# Helical minibinder variants against an Enterococcus XRE family regulator

A phenylalanine set in a helix is the landmark of the site examined here, on an XRE family transcriptional regulator from Enterococcus. The binder is a 91-residue minibinder. All structures and binding effects described below come from computational prediction, and none has been measured.

Target sequence: MGITEVFWANVDWHLKNKNLVLSKTQMIAKNKKTSVTLRTVGEIAKKLGIDDYAILFEQLDDEKVK

Starting binder sequence: SLEEEIAQIKRDLQAYEDLIRDAEIDLPRVIRAYEAGEGGGAQSPAEQAQLEADGQLVIALQRLLVALRRFYRNLQRRLREVQAALAAANN

Structure prediction before any mutation:
């Protein structure tokens, strides 16, 4: 998986486990699948209550990916 | 294939470079904003909250840069390993 795909997979895992949803703007960014910007990383981390942004770029284990 | 892995690693290295550059550009700006708020003597609860948020953002960006630079260096090392494996397989 590429870095953008790793980011959104971690985000999806956190959204599910925290019962949260993306904003319309954030969903549009996810669906475009373009490279992730720092602004998007910061906004998502804030929504998820994460102060360590690097968590969202950690490699996922196979159970979290499908 | 090793060739496909090399291509993916190179794309990932570029993505890391872009994020690192964005963070390197933003960090001085946030530090200056924090220092200005600290020196301005924030008095209201809203001003205190903004000062705290700015300070937390500085810390978050510093930690992100450390992590991104580590991931980038590890991926460069992985690229060299895969390239060596490909050369050995073609020999």
């Amino acid at each position: 998986m590429g870095i953008t795909e790793v980011f959104w997979a971690n985000v999806d895992w956190h959204l599910k486990n925290k019962n949260l949803v993306l904003s319309k703007t954030q969903m549009i960014a996810k669906n475009k699948k373009t490279s992730v910007t720092l602004r998007t990383v910061g906004e998502i981390a804030k929504k998820l209550g994460i102060d360590d942004y690097a968590i969202l770029f950690e490699q996922l284990d196979d159970e979290k990916v499908k | 294939s090793l060739e496909e892995e090399i291509a993916q690693i190179k794309r990932d290295l570029q993505a890391y470079e872009d994020l690192i550059r964005d963070a390197e550009i933003d960090l001085p700006r946030v530090i200056r904003a924090y220092e200005a708020g600290e020196g301005g003597g924030a008095q209201s609860p809203a001003e205190q909250a903004q000062l705290e948020a700015d300070g937390q953002l500085v810390i978050a960006l510093q930690r992100l840069l450390v992590a991104l630079r580590r991931f980038y260096r590890n991926l460069q090392r992985r690229l060299r390993e895969v390239q060596a494996a490909l050369a050995a397989a073609n020999n």

Each design adds a mutation to the best sequence so far, called the working design, and is compared with it. The starting binder fills that role first. It cannot be placed reliably on the target, so its contacts are unknown.

## Leu19Arg

Leu19Arg replaces a hydrophobic side chain in the binder's first helix with a long, positively charged one. Compared with the working design, it is predicted to reduce affinity for the target. The complex remains uncertain, so no contact explains the loss, and Leu19 stays.

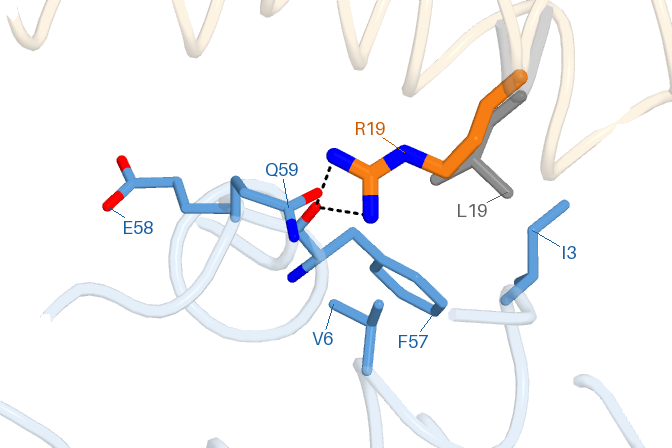
Leu19Arg, with the earlier binder laid onto the new pose, showing the old side chain in gray, the new one in orange, and target Ile3, Val6, Phe57, Glu58 and Gln59 in blue. Dashes in these pictures mark polar contacts in a single prediction; the description keeps to bonds found in a majority of the models.

## Asp22Phe

Asp22Phe exchanges a negative charge for an aromatic ring about one turn further along the first helix. The computed effect on binding is unfavorable. No dependable binding mode emerges to suggest why, and the mutation is dropped.

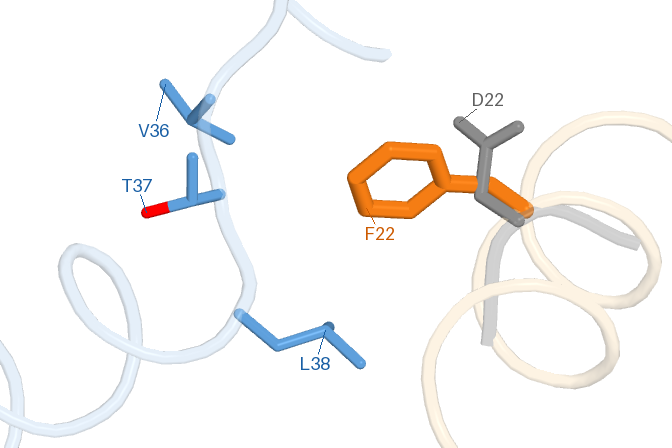
Asp22Phe with target Val36, Thr37 and Leu38, the earlier binder overlaid on the new pose.

## Ala67Trp

In the binder's second helix, Ala67Trp puts a bulky indole where there was a methyl group. The mutation is predicted to destabilize the complex. With neither version reliably positioned, the cause is unresolved, and Ala67 is retained.

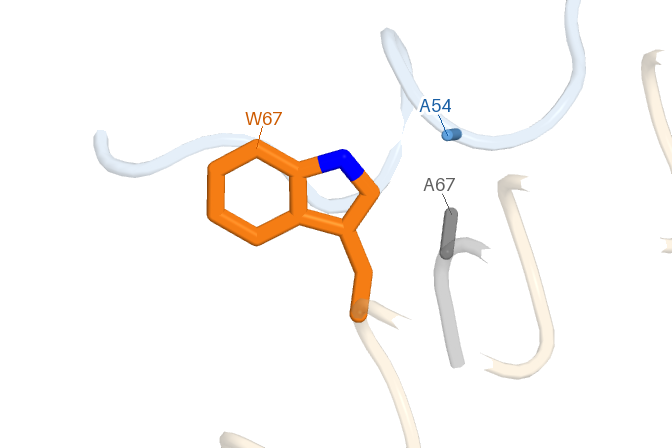
Ala67Trp shown with target Ala54.

## Leu19Lys

Leu19Lys gives binder position 19 a flexible chain ending in a charged amine. This design loses to the working design in predicted binding. Its placement is also uncertain, although the agreement with arginine suggests that positive charge is unhelpful here. It is set aside.

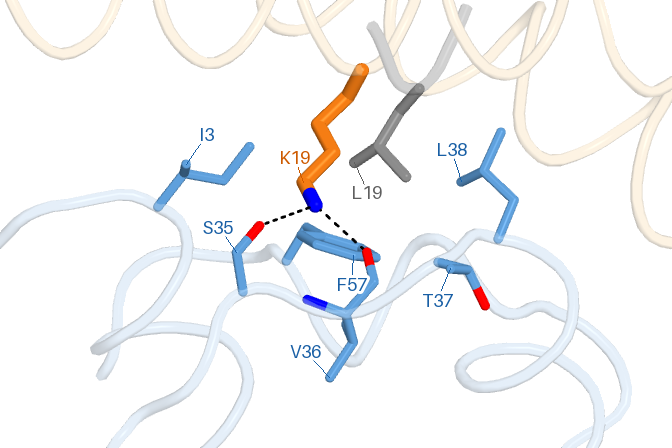
Leu19Lys with target Ile3, Val36, Leu38 and Phe57 among the residues drawn.

## Leu19Gln

Leu19Gln makes the same binder position polar without charging it. The mutation is expected to lower affinity and is not kept. There are no trustworthy contacts to inspect, but charge alone seems insufficient to explain the losses at this position.

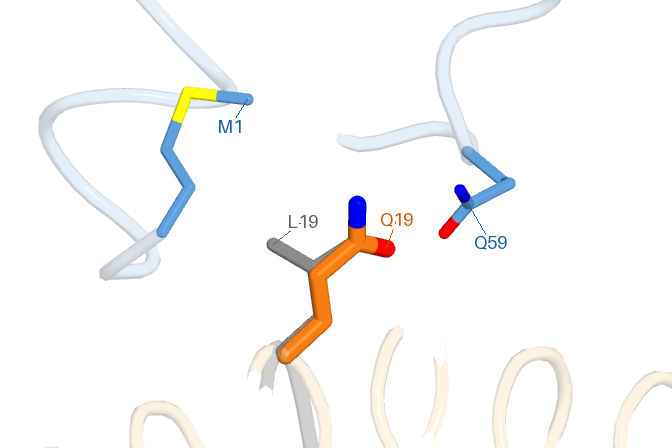
Leu19Gln with target Met1 and Gln59, the earlier binder overlaid on the new pose.

## Leu64Val

Leu64Val shortens a hydrophobic side chain in the binder's second helix. The modelled effect on binding is unfavorable. Valine has less reach and a lower helix propensity than leucine, but the complex is too uncertain to implicate either property. Leu64 stays.

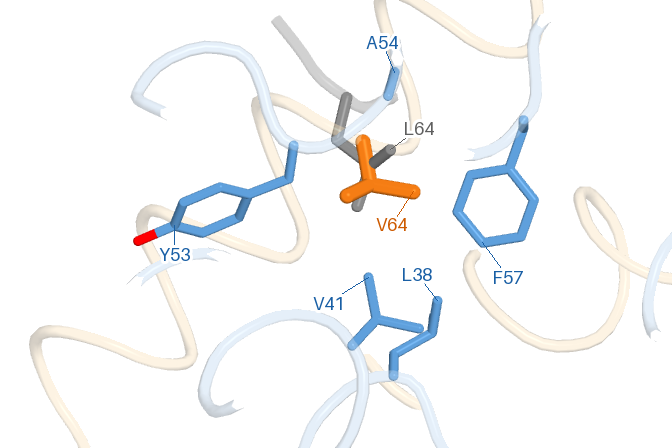
Leu64Val with target Leu38, Val41, Tyr53, Ala54 and Phe57.

## Leu19Ile

Leu19Ile keeps the size and hydrophobicity of binder residue 19 while moving its branch point toward the backbone. The predicted result is a less stable complex. The binder still lacks a settled position, and hydrophobicity alone appears not to be enough here. The working design is unchanged.

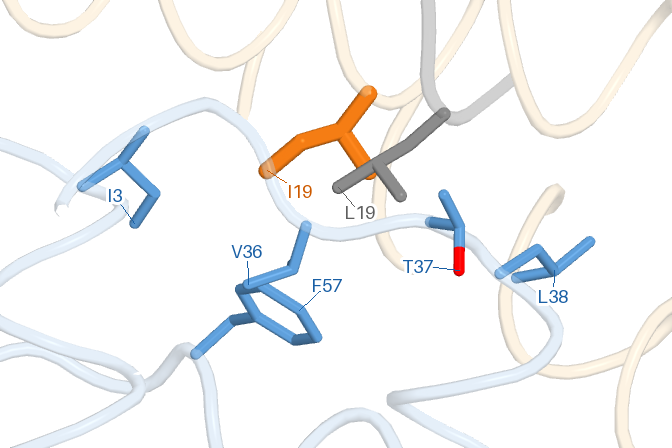
Leu19Ile with target Ile3, Val36, Thr37, Leu38 and Phe57.

## Leu19Phe

Leu19Phe replaces the same leucine with a larger, flat aromatic side chain. In predicted binding, this design wins by a wide margin and becomes the working design.

The binder now adopts a defined pose, with its Phe19 resting against target Ile3, Val36 and Phe57. These residues lie far apart in sequence but form a common hydrophobic patch. The ring probably spans that patch in a way that leucine and isoleucine cannot, while arginine, lysine and glutamine would bring polar groups to a nonpolar surface.

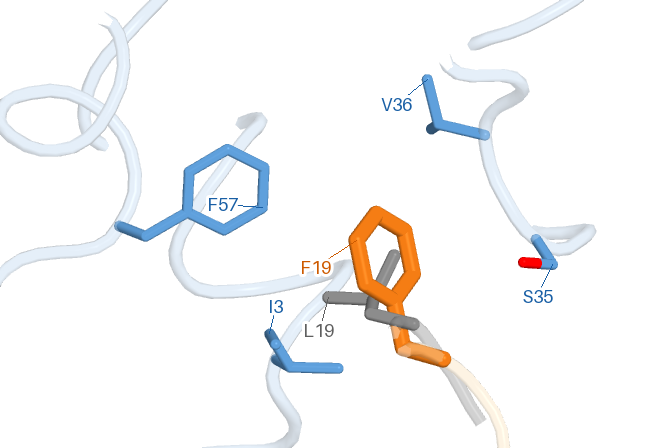
Leu19Phe with target Ile3, Ser35, Val36 and Phe57, the earlier binder overlaid on the new pose.

## Leu57Glu

Binder Leu57, in the second helix, lies against target Tyr53, and Leu57Glu makes it acidic. The mutation is predicted to reduce affinity sharply.

Glu57 still touches Tyr53 and even forms a hydrogen bond to it, but binder Asp26 loses its hydrogen bond to the backbone of target Leu38. The new bond may not repay that loss and the cost of drawing a carboxylate partly out of water. Leu57 is retained.

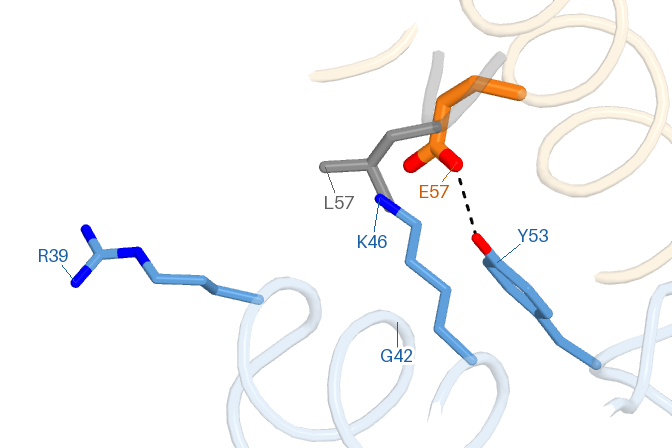
Leu57Glu with target Arg39, Gly42, Lys46 and Tyr53.

## Phe71Asn

Binder Phe71, further along the second helix, makes nonpolar contact with target Ala54 and Phe57. Phe71Asn substitutes a small, neutral amide. The computed effect is favorable, and the working design becomes Leu19Phe/Phe71Asn.

Asn71 hydrogen-bonds to the backbone of target Phe57 and to target Gln59, and the pose shifts. Binder Asp12 now touches target Gly2 and bonds to its backbone, while binder Phe19 reaches target Thr37. In exchange, binder Asp26 loses its bond to the target Leu38 backbone, and binder Leu61 and Leu64 part from target Tyr53 and Ala54, respectively. An amide plausibly suits this spot, where a target helix gives way to a loop, although the wider rearrangement may contribute to the gain.

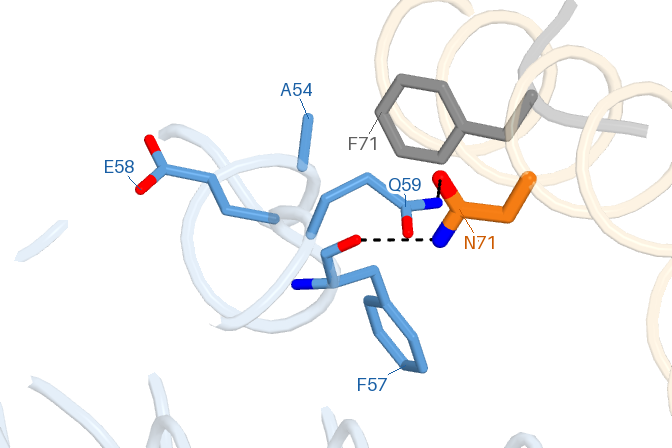
Phe71Asn with target Ala54, Phe57, Glu58 and Gln59.

## Ala23Gly

Ala23Gly removes the methyl group with which the binder's first helix meets target Leu38 at this position. The mutation is predicted to destabilize the complex severely. The binder can no longer be placed with confidence, perhaps because glycine both gives up a nonpolar contact and loosens the helix. It is not carried forward.

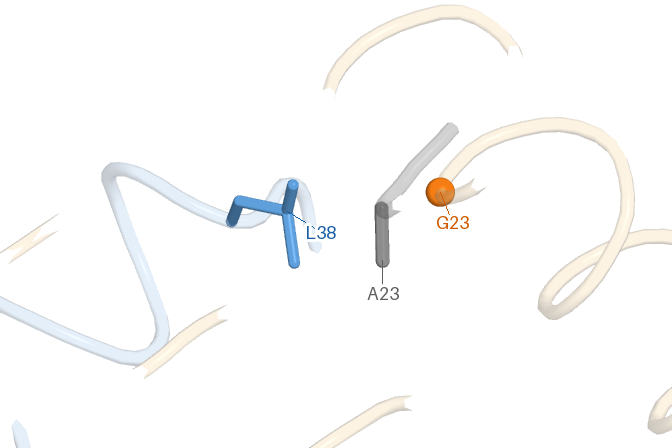
Ala23Gly shown with target Leu38.

## Asn74Gly

Binder Asn74, in the second helix, only grazes target Gln59, and Asn74Gly deletes its side chain. This design is about neutral for predicted binding. Gly74 makes no persistent contact with the target, which suggests that the original touch contributes little. With no gain to adopt, the working design keeps Asn74.

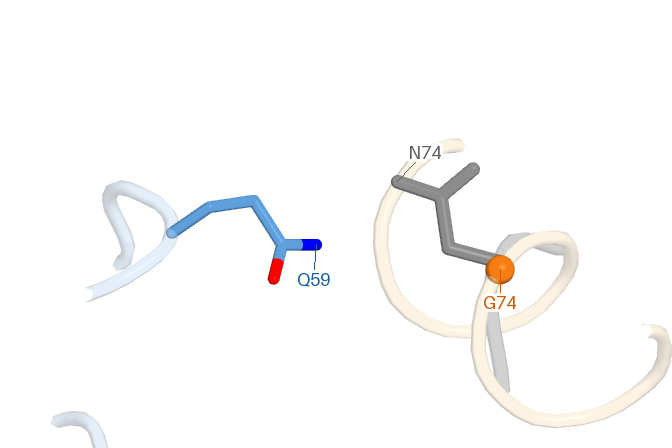
Asn74Gly shown with target Gln59.

## Asn71Glu

Asn71Glu puts a longer, acidic side chain in place of the binder amide that bonds to target Gln59 and the Phe57 backbone. Predicted affinity falls steeply, and the defined pose is lost.

A charged glutamate cannot donate a hydrogen bond as asparagine can, and it may be repelled by target Glu58. It also lacks the nonpolar surface that phenylalanine offers here, which could explain why it sustains neither kind of interaction. Asn71 stays.

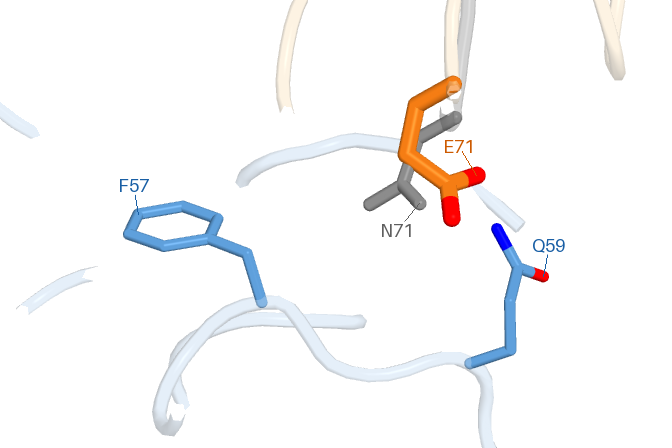
Asn71Glu with target Phe57 and Gln59, the variant overlaid on the earlier design's pose.

## Leu68Lys

Binder Leu68 sits in the second helix against target Ile3 and Phe57, and Leu68Lys introduces a positive charge there. The modelled effect is strongly unfavorable. No reliable binding mode remains, probably because the amine would intrude on the hydrophobic patch that binder Phe19 also uses. Leu68 is retained.

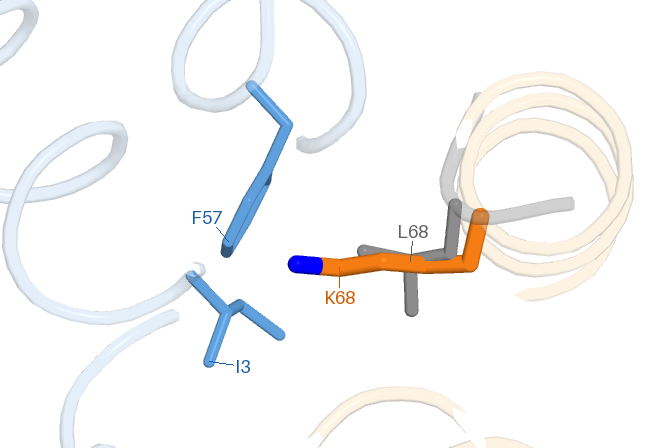
Leu68Lys with target Ile3 and Phe57, the variant overlaid on the earlier design's pose.

## Ala60Val

Ala60Val enlarges a residue of the binder's second helix that touches target Tyr53. The computed stability of the complex is essentially unchanged.

Val60 keeps that contact, but binder Ala23 separates from target Leu38, and binder Leu57 from Tyr53. Any benefit of the added bulk may be offset by these losses. The working design keeps Ala60.

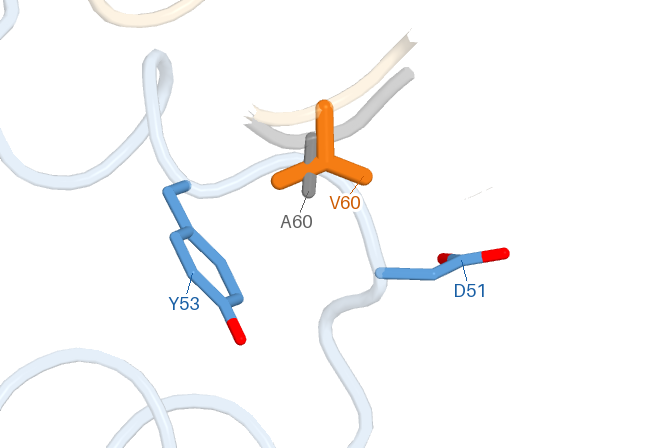
Ala60Val with target Asp51 and Tyr53.

## Gln83Glu

Gln83Glu adds a negative charge near the far end of the binder's second helix, where glutamine has no lasting contact with the target. The design is roughly level with the working design in predicted binding. Glu83 likewise stays clear of the interface, the likely reason that its charge matters little. It is not adopted.

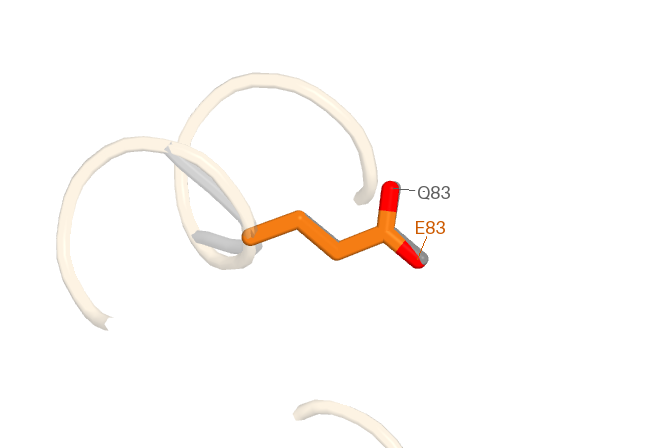
Gln83Glu, with no target residue near enough to be drawn.

## Ala23Val

Ala23Val places a branched hydrophobic side chain where binder Ala23 meets target Leu38. Compared with the working design, it is predicted to enhance affinity, and it is kept.

Val23 maintains the Leu38 contact, and binder Leu61 regains its contact with target Tyr53. The order of glycine, alanine and valine suggests that more nonpolar surface here improves the fit, enough to outweigh valine's weaker preference for helices.

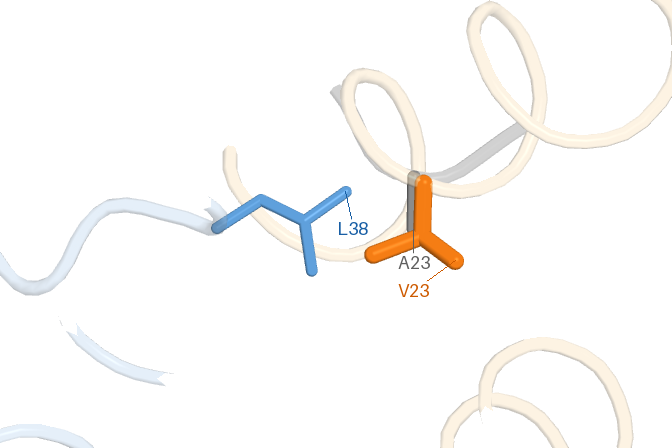
Ala23Val shown with target Leu38.

## Leu19Phe/Ala23Val/Phe71Asn

The best design of the series is Leu19Phe/Ala23Val/Phe71Asn. Its predicted binding is far better than that of the starting binder, and its interface is modelled with confidence.

Final binder sequence: SLEEEIAQIKRDLQAYEDFIRDVEIDLPRVIRAYEAGEGGGAQSPAEQAQLEADGQLVIALQRLLVALRRNYRNLQRRLREVQAALAAANN

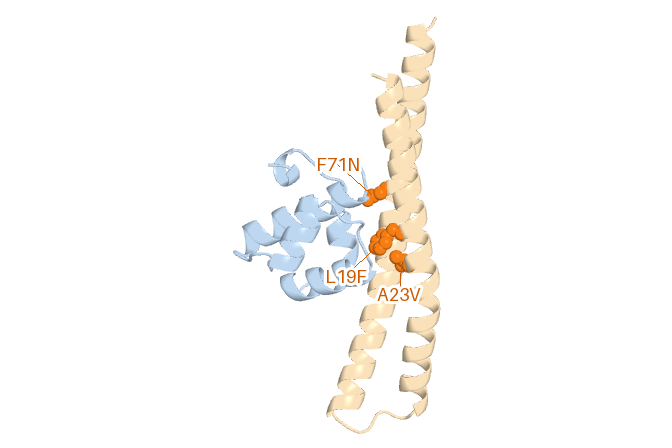
The whole final complex, with the target in pale blue, the binder in pale orange, and the side chains changed by Leu19Phe/Ala23Val/Phe71Asn as orange spheres.

## What the target wants from a binder

The predictions favor a hydrophobic center presented by two helices. Binder position 19 does best with phenylalanine, which in the final complex touches target Ile3, Val36, Thr37, Leu38 and Phe57. Around it, binder Tyr16 meets target Ile3, binder Leu68 meets target Phe57, and binder Leu64 bridges target Tyr53 and Phe57.

Nonpolar side chains are also favored around target Leu38 and Tyr53. Valine is the best residue tried at binder position 23, against Leu38. Binder Leu57 and Ala60 cover Tyr53, with valine tolerated at 60, and binder Leu61 reaches both target residues. Binder Ala67 supplies a small side chain opposite target Ala54.

Polar residues complete the interface. At binder position 71, the predictions prefer a neutral amide bonded to the target Phe57 backbone over a ring or an acid. Binder Arg63 forms a salt bridge with target Asp52, and binder Asp12 and Asp26 touch target Gly2 and Leu38, respectively, though no mutation tests their importance.

The predictions argue against polar or aliphatic residues at binder position 19, glycine at 23, glutamate at 57 or 71, and lysine at 68. Asp22Phe, Leu64Val and Ala67Trp are also disfavored, but are examined only in a binder with no settled pose. The mutations at binder positions 74 and 83, at or beyond the edge of the interface, have little predicted effect.